# Designing a minibinder against FliS

A lone tryptophan sits in a helical surface of FliS, the flagellar export chaperone from Brevibacillus, with leucines nearby and glutamates around the edges. This is our target, and a 71-residue minibinder lays the first of its two helices across it.

Target sequence: MSNLLQQNAYLRNSIDTAQPAQLLIMLYDGAIKFAKLTIEAIKENKIVEAHNYNLRVQNIIEELMSTLNHDYEISKQLHSLYEFYLHLLITANMTKDIAPIQEFLAQFTELRNSWLQASKVARSNG

Starting binder: MSRRSRRRRRRRRWRRIARLIFKLVKIQIKIAIVEDLIKANGGKPTEEQIKELKSLLERESKTSEKIQKLQ

Structure prediction before any mutation:
Amino acid sequence: MSNLLQQNAYLRNSIDTAQPAQLLIMLYDGAIKFAKLTIEAIKENKIVEAHNYNLRVQNIIEELMSTLNHDYEISKQLHSLYEFYLHLLITANMTKDIAPIQEFLAQFTELRNSWLQASKVARSNG
Amino acid sequence: MSRRSRRRRRRRRWRRIARLIFKLVKIQIKIAIVEDLIKANGGKPTEEQIKELKSLLERESKTSEKIQKLQ
Repeated sequence: MSNLLQQNAYLRNSIDTAQPAQLLIMLYDGAIKFAKLTIEAIKENKIVEAHNYNLRVQNIIEELMSTLNHDYEISKQLHSLYEFYLHLLITANMTKDIAPIQEFLAQFTELRNSWLQASKVARSNG
Repeated sequence: MSRRSRRRRRRRRWRRIARLIFKLVKIQIKIAIVEDLIKANGGKPTEEQIKELKSLLERESKTSEKIQKLQ
């Protein structure tokens, strides 16, 4: 029991010290918003708008990467995951295919909800 | 094997690793949630929390092994 708690306290510290939870959720929500707008612009053949919305998403992912504290193992995993998301977004921007954006959006929404749940519990602990 | 074929093979492996890393990060966030709930209960986990944490740690280990084998 106590050994299990010690292992996971380390992982928790890396998450809490990387970025304030409120800012993290706002960045996730912004990326989700612009990813949805990118999909709509592609469907409407508004290529310049699709390009600009996609770049907004990429900039948010790059911001998330820049705020990671690489002293912690979960930050290395997040960095690798965010690199893959940039690949999906760049690929979609080159091809104007919505499928890579849909893949990003599904995963990013799940992560956003997980972070939100974690932040609510952490704040109640004070 | 051609350059194009090798590049497609590396991208498929990269997608597989990324999918596993996504799963791993979700597991790690869930572990942190359970730990915070235990702390909120004065450090005394419920029977349900013990079972959940044990399951999550087992899944974390198996997922990490799969990632390591692909790298």

Every structure and binding outcome here is computed, not measured. Each round mutates the incumbent, the best design so far. Mutated positions belong to the binder, and the residues they contact belong to the target.

## 1. W14I+K26E

In the first helix, W14 rests against target F84 and H87, while K26 forms a salt bridge with E110. When it comes to W14I+K26E, predicted binding gets worse. I14 finds no steady partner, and E26 hydrogen-bonds to S114 but sits near E110. Lost aromatic packing and charge repulsion probably both contribute.

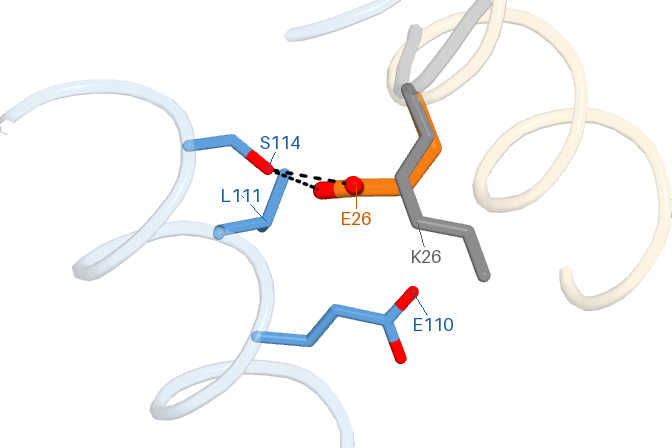
K26E is shown with the old side chain gray, the new one orange, and target E110, L111 and S114 blue. These views use one predicted model apiece and draw its polar contacts as dashes; only those that persist from model to model count as bonds in the text.

## 2. D36E+S64K

D36 pairs with target R12, touches V121 and makes a backbone hydrogen bond to N125; S64, in the second helix, has no steady partner. The variant is a keeper, predicted to bind better, and becomes the incumbent. E36 trades R12 for A122 packing and further hydrogen bonding to N125, while K64 forms a salt bridge with E73. Either longer side chain could explain the gain.

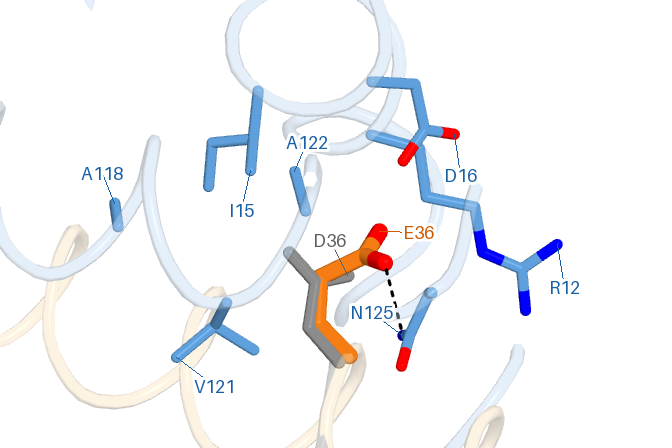
D36E is shown with target R12, V121, A122 and N125.

## 3. V25E+E36N

V25 nestles against target Q77, L78 and L111, and E36 against V121, A122 and N125. Consider V25E+E36N, which makes modelled binding far worse. E25 keeps only L78, N36 keeps only the backbone bond, and binder K64 loses its salt bridge. Putting a charge among leucines is a likely cost.

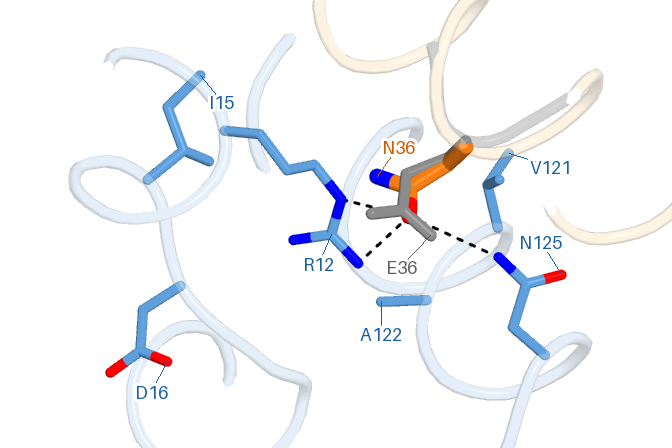
E36N appears beside target V121, A122 and N125.

## 4. V25F+P45K+L57F

V25 contacts target Q77, L78 and L111, loop residue P45 has no steady contact, and second-helix L57 grazes L4. With these mutations, predicted binding gets much worse. F25 reaches I74 and W115, K45 and F57 find no partners, and binder L24 and K64 lose theirs. The ring may be too bulky here.

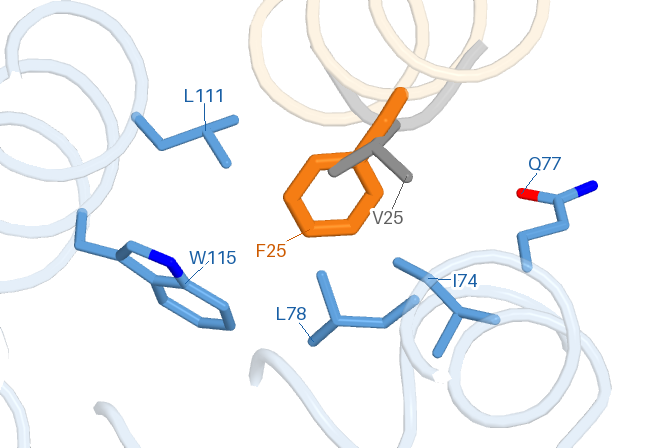
V25F is drawn among target I74, L78, L111 and W115.

## 5. L57F+K64E

L57 brushes target L4, and K64 pairs with E73. This variant is one to drop, as it is expected to bind worse. Neither new residue holds a contact, and the binder shifts position, plausibly because the charge reversal removes the attraction to E73.

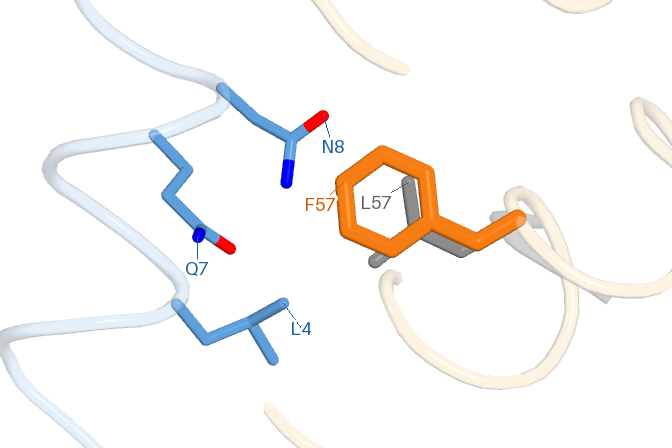
L57F is shown with target L4, Q7 and N8.

## 6. R11E+L57F

R11, early in the first helix, only skims target H87, as L57 does L4. Consider R11E+L57F, which improves predicted binding and becomes the incumbent. E11 hydrogen-bonds to H87, while F57 has no steady contact. The new bond may help, though neither mutation is tested alone.

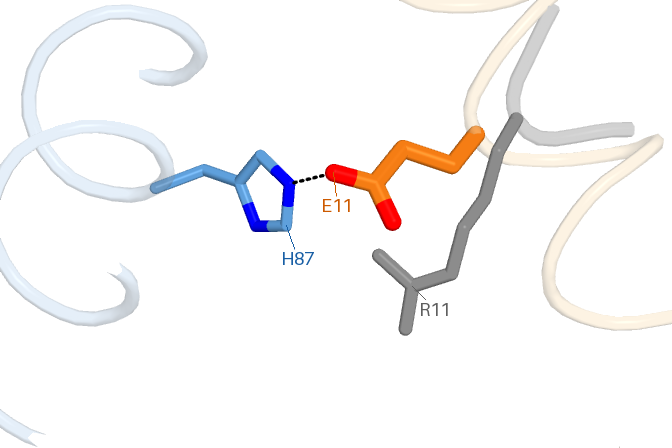
R11E appears beside target H87.

## 7. R19E+E35A

R19 and E35 lightly touch target Q107 and N3, respectively. When it comes to R19E+E35A, computed binding stays about where it was, so the incumbent stands. E19 approaches the like-charged E103 and A35 meets L11, effects that may cancel.

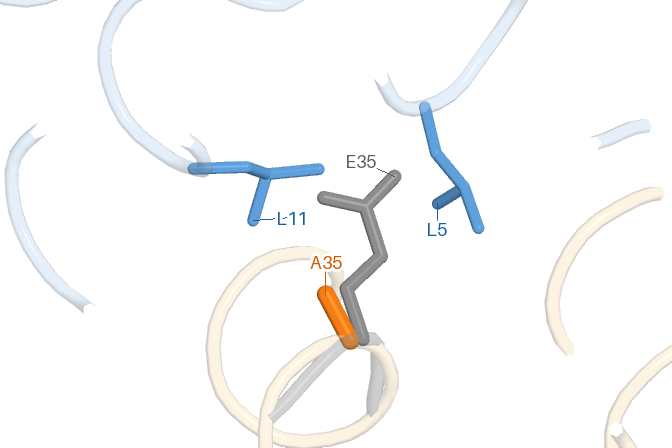
E35A is shown with target L5 and L11, the old binder overlaid on the new pose.

## 8. F22Y+A32R

F22, midway along the first helix, lies against target L81, Q107, E110 and L111; A32 touches L4. The variant is dropped, with weaker predicted binding. Y22 hydrogen-bonds to E110 instead of packing against it, and R32 only grazes R12, I15 and D16. A hydroxyl may suit this partly greasy pocket poorly.

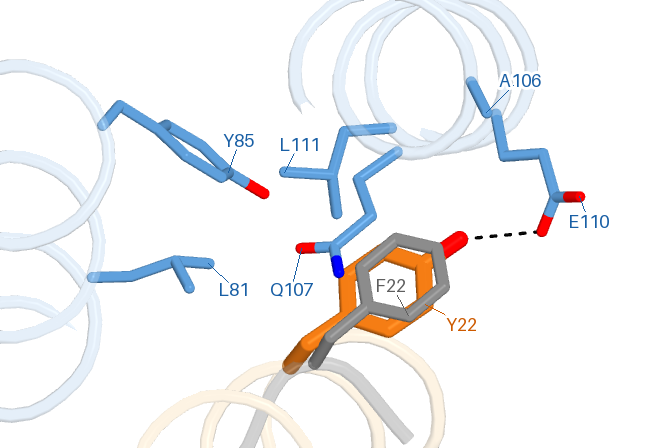
F22Y is drawn among target L81, Q107, E110 and L111.

## 9. A18V+E35H

A18 sits against target F84, and E35 scarcely reaches N3. Consider A18V+E35H, which worsens modelled binding. V18 still meets F84, H35 brushes N8 and R12, and binder E36 loses its packing with N125. These contacts offer no clear explanation.

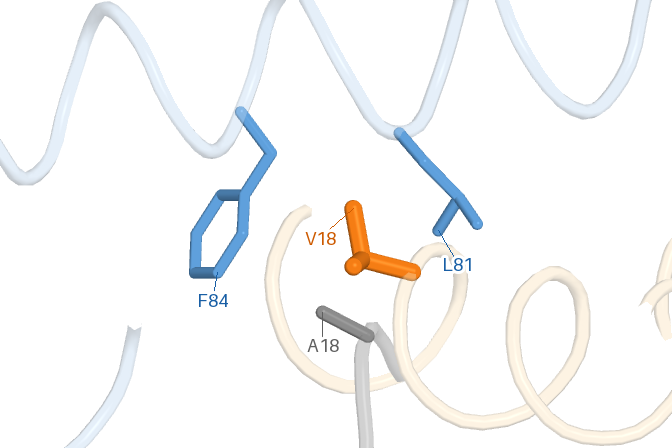
A18V appears beside target L81 and F84.

## 10. I21V+I33Y+E36T

I21 touches target Q77, I33 covers Q117 and A118, and E36 engages V121, A122 and N125. With this trio, predicted binding gets worse. V21 keeps Q77 and Y33 adds V121, but T36 retains only V121. Threonine's short reach or tyrosine's bulk could be responsible.

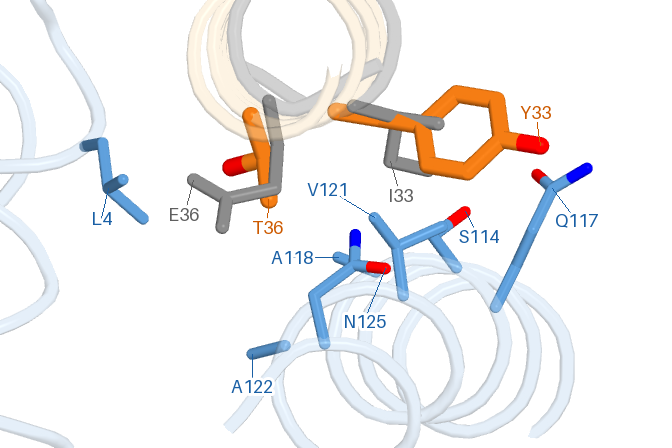
E36T+I33Y is shown with target Q117, A118, V121 and N125.

## 11. R15H+F22D

R15 leans on target F84 and pairs with E103, while F22 fills the pocket by L81 and L111. This variant is discarded, being expected to bind worse. H15 replaces the salt bridge with a hydrogen bond; D22 loses L111 and sits near E110. A small acid probably fits badly between leucines and a glutamate.

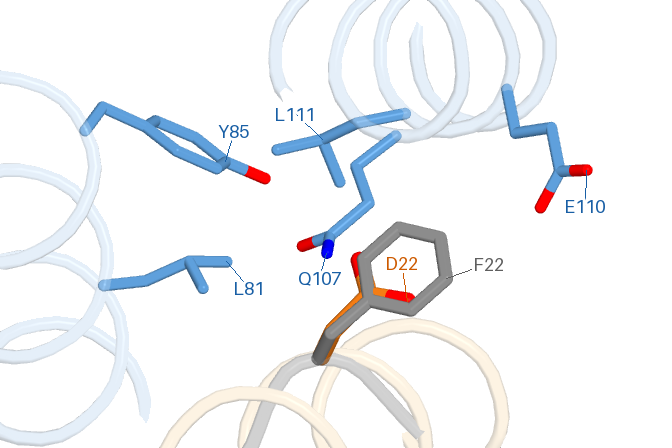
F22D is drawn among target L81, Q107, E110 and L111.

## 12. I21T+Q28M+A40Q

I21 rests on target Q77, Q28 skims E73, I74 and Q77, and A40 grazes N125. Consider I21T+Q28M+A40Q, which improves computed binding and becomes the incumbent. T21 keeps Q77, M28 settles against E73 and I74, and Q40 touches G126 and hydrogen-bonds to the V121 backbone. These additions appear to outweigh binder E36's lost contacts with N125.

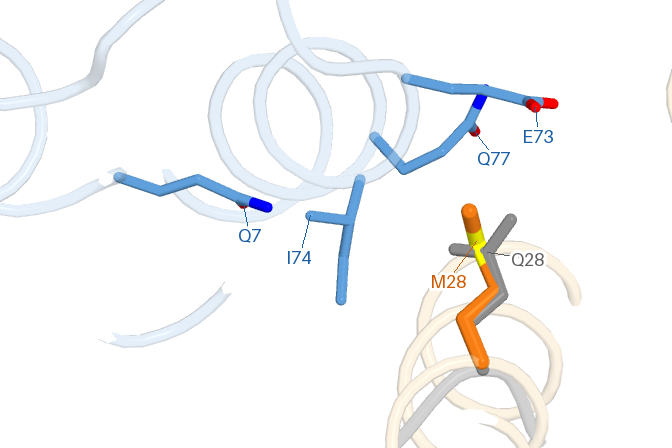
Q28M appears beside target E73, I74 and Q77.

## 13. A18L+F22Y+M28N

A18 meets target F84, F22 occupies the L81 and L111 pocket, and M28 covers E73 and I74. Now, with these three mutated, predicted binding gets far worse. L18 adds S80, Y22 hydrogen-bonds to E110, and N28 gives up its packing to bond with Q77. The new polar contacts seem poor substitutes for nonpolar packing.

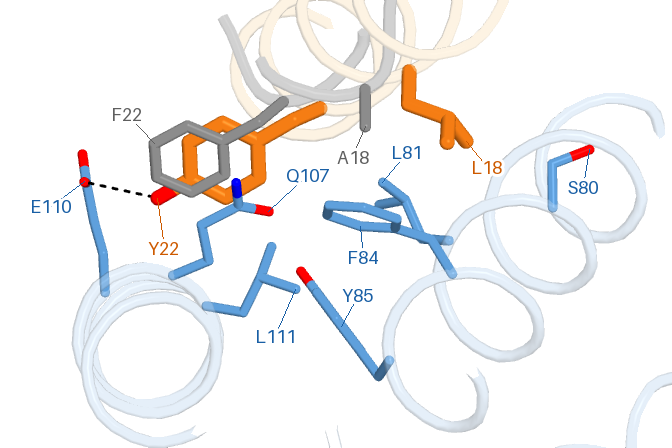
F22Y+A18L is shown with target S80, L81, F84 and E110.

## 14. A32R+E36I+L37R

Late in the first helix, A32 now lacks a steady partner, while E36 and L37 touch target V121. The variant brings no clear predicted gain or loss and is set aside. R32 reaches L11, I36 adds A122, and both I36 and R37 keep V121. This stretch apparently accepts varied chemistry.

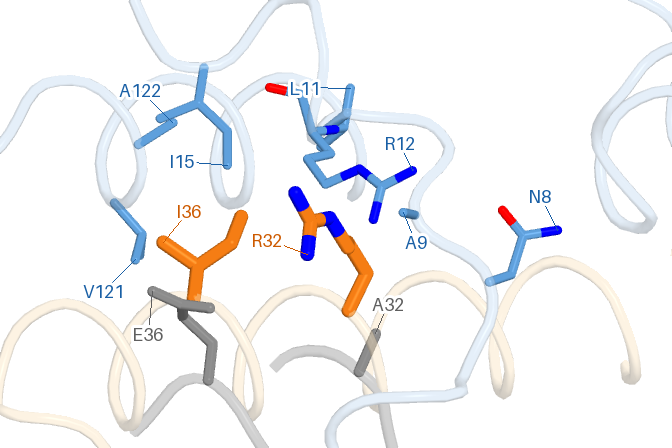
E36I+A32R is drawn with target L11, V121 and A122.

## 15. A18F+V25M

A18 faces target F84, and V25 sits against Q77 and L78. Consider A18F+V25M, which sharply worsens modelled binding. Both new residues reach L81, and M25 also meets I74. Touching more need not mean fitting better: larger side chains may crowd these close-set helices.

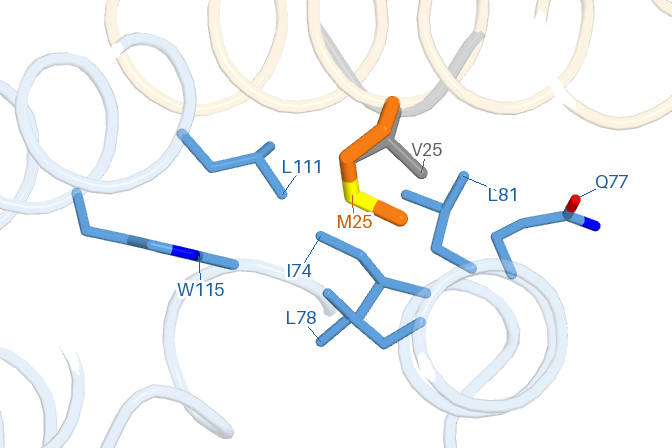
V25M is shown with target I74, Q77, L78 and L81, the old binder overlaid on the new pose.

## 16. E11R+A18E

E11 hydrogen-bonds to target H87, and A18 abuts F84. When it comes to E11R+A18E, predicted binding gets worse. R11 loses H87, while E18 bonds to S80 and stays against F84. Shielding an acid from water beside that ring may be costly, as may the lost bond.

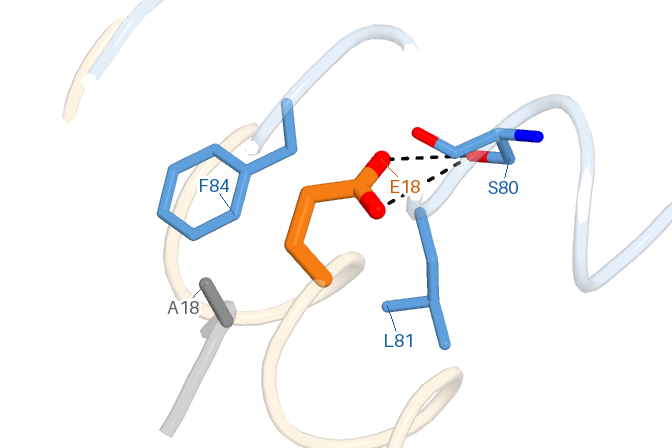
A18E appears beside target S80, L81 and F84.

## 17. E11R+F22L+L37E

E11 bonds to target H87, F22 contacts L81, Q107, E110 and L111, and L37 touches V121. The variant is predicted to bind about equally well, leaving the incumbent in place. R11 only brushes H87, but L22 and E37 keep their predecessors' partners. Leucine seems an adequate stand-in for the ring, and the H87 bond looks dispensable.

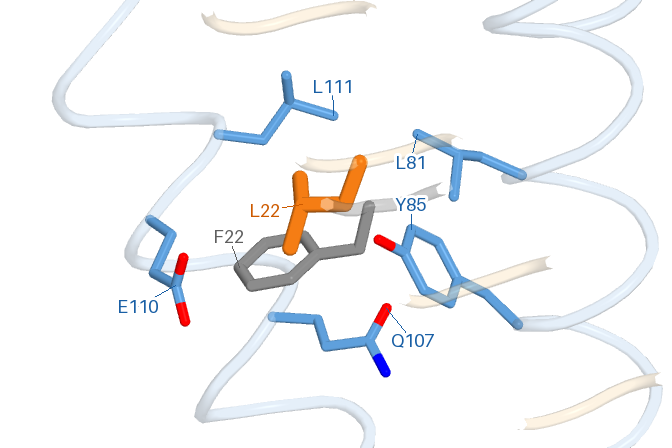
F22L is drawn among target L81, Q107, E110 and L111.

## 18. R15H+V25I+I33V

R15 engages target F84 and E103, V25 meets Q77 and L78, and I33 covers Q117 and A118. Consider R15H+V25I+I33V, which leaves computed binding roughly unchanged and is not kept. H15 hydrogen-bonds to E103, I25 adds L81, and V33 exchanges Q117 for V121. Similar branched side chains at 25 and 33 probably preserve the fit.

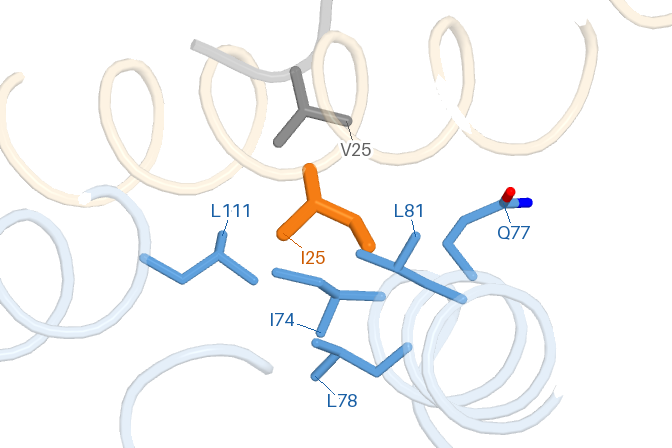
V25I is shown with target Q77, L78 and L81.

## What FliS wants from a binder

The best design comes from round 12. It carries R11E+I21T+Q28M+D36E+A40Q+L57F+S64K and is predicted to bind far better than the start, with a confidently modelled interface.

Final binder: MSRRSRRRRRERRWRRIARLTFKLVKIMIKIAIVEELIKQNGGKPTEEQIKELKSLFERESKTKEKIQKLQ

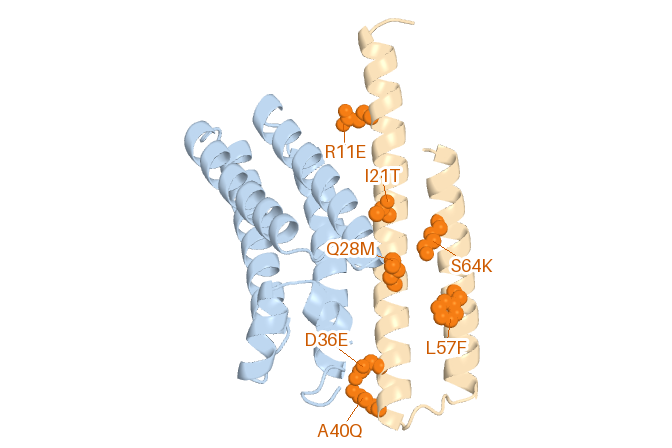
The final complex shows the target pale blue, the binder pale orange, and side chains that differ from the start as orange spheres.

The predictions favor a helix with a closely fitted nonpolar face. Binder W14 and a small A18 cover target F84, phenylalanine or leucine at 22 meets L81 and L111, and valine or isoleucine at 25 meets L78. Binder M28, I29 and I33 continue the stripe over target I74, W115 and A118.

Around that face, the favored design sets binder R15 and R19 against target E103, K26 against E110, and K64 against E73, while binder Q40 bonds to the target backbone.

The predictions argue against acids at binder positions 22, 25, 26 and 64, larger residues at 18, tyrosine at 22, and phenylalanine or methionine at 25. Because every round combines mutations, each of these preferences remains an inference.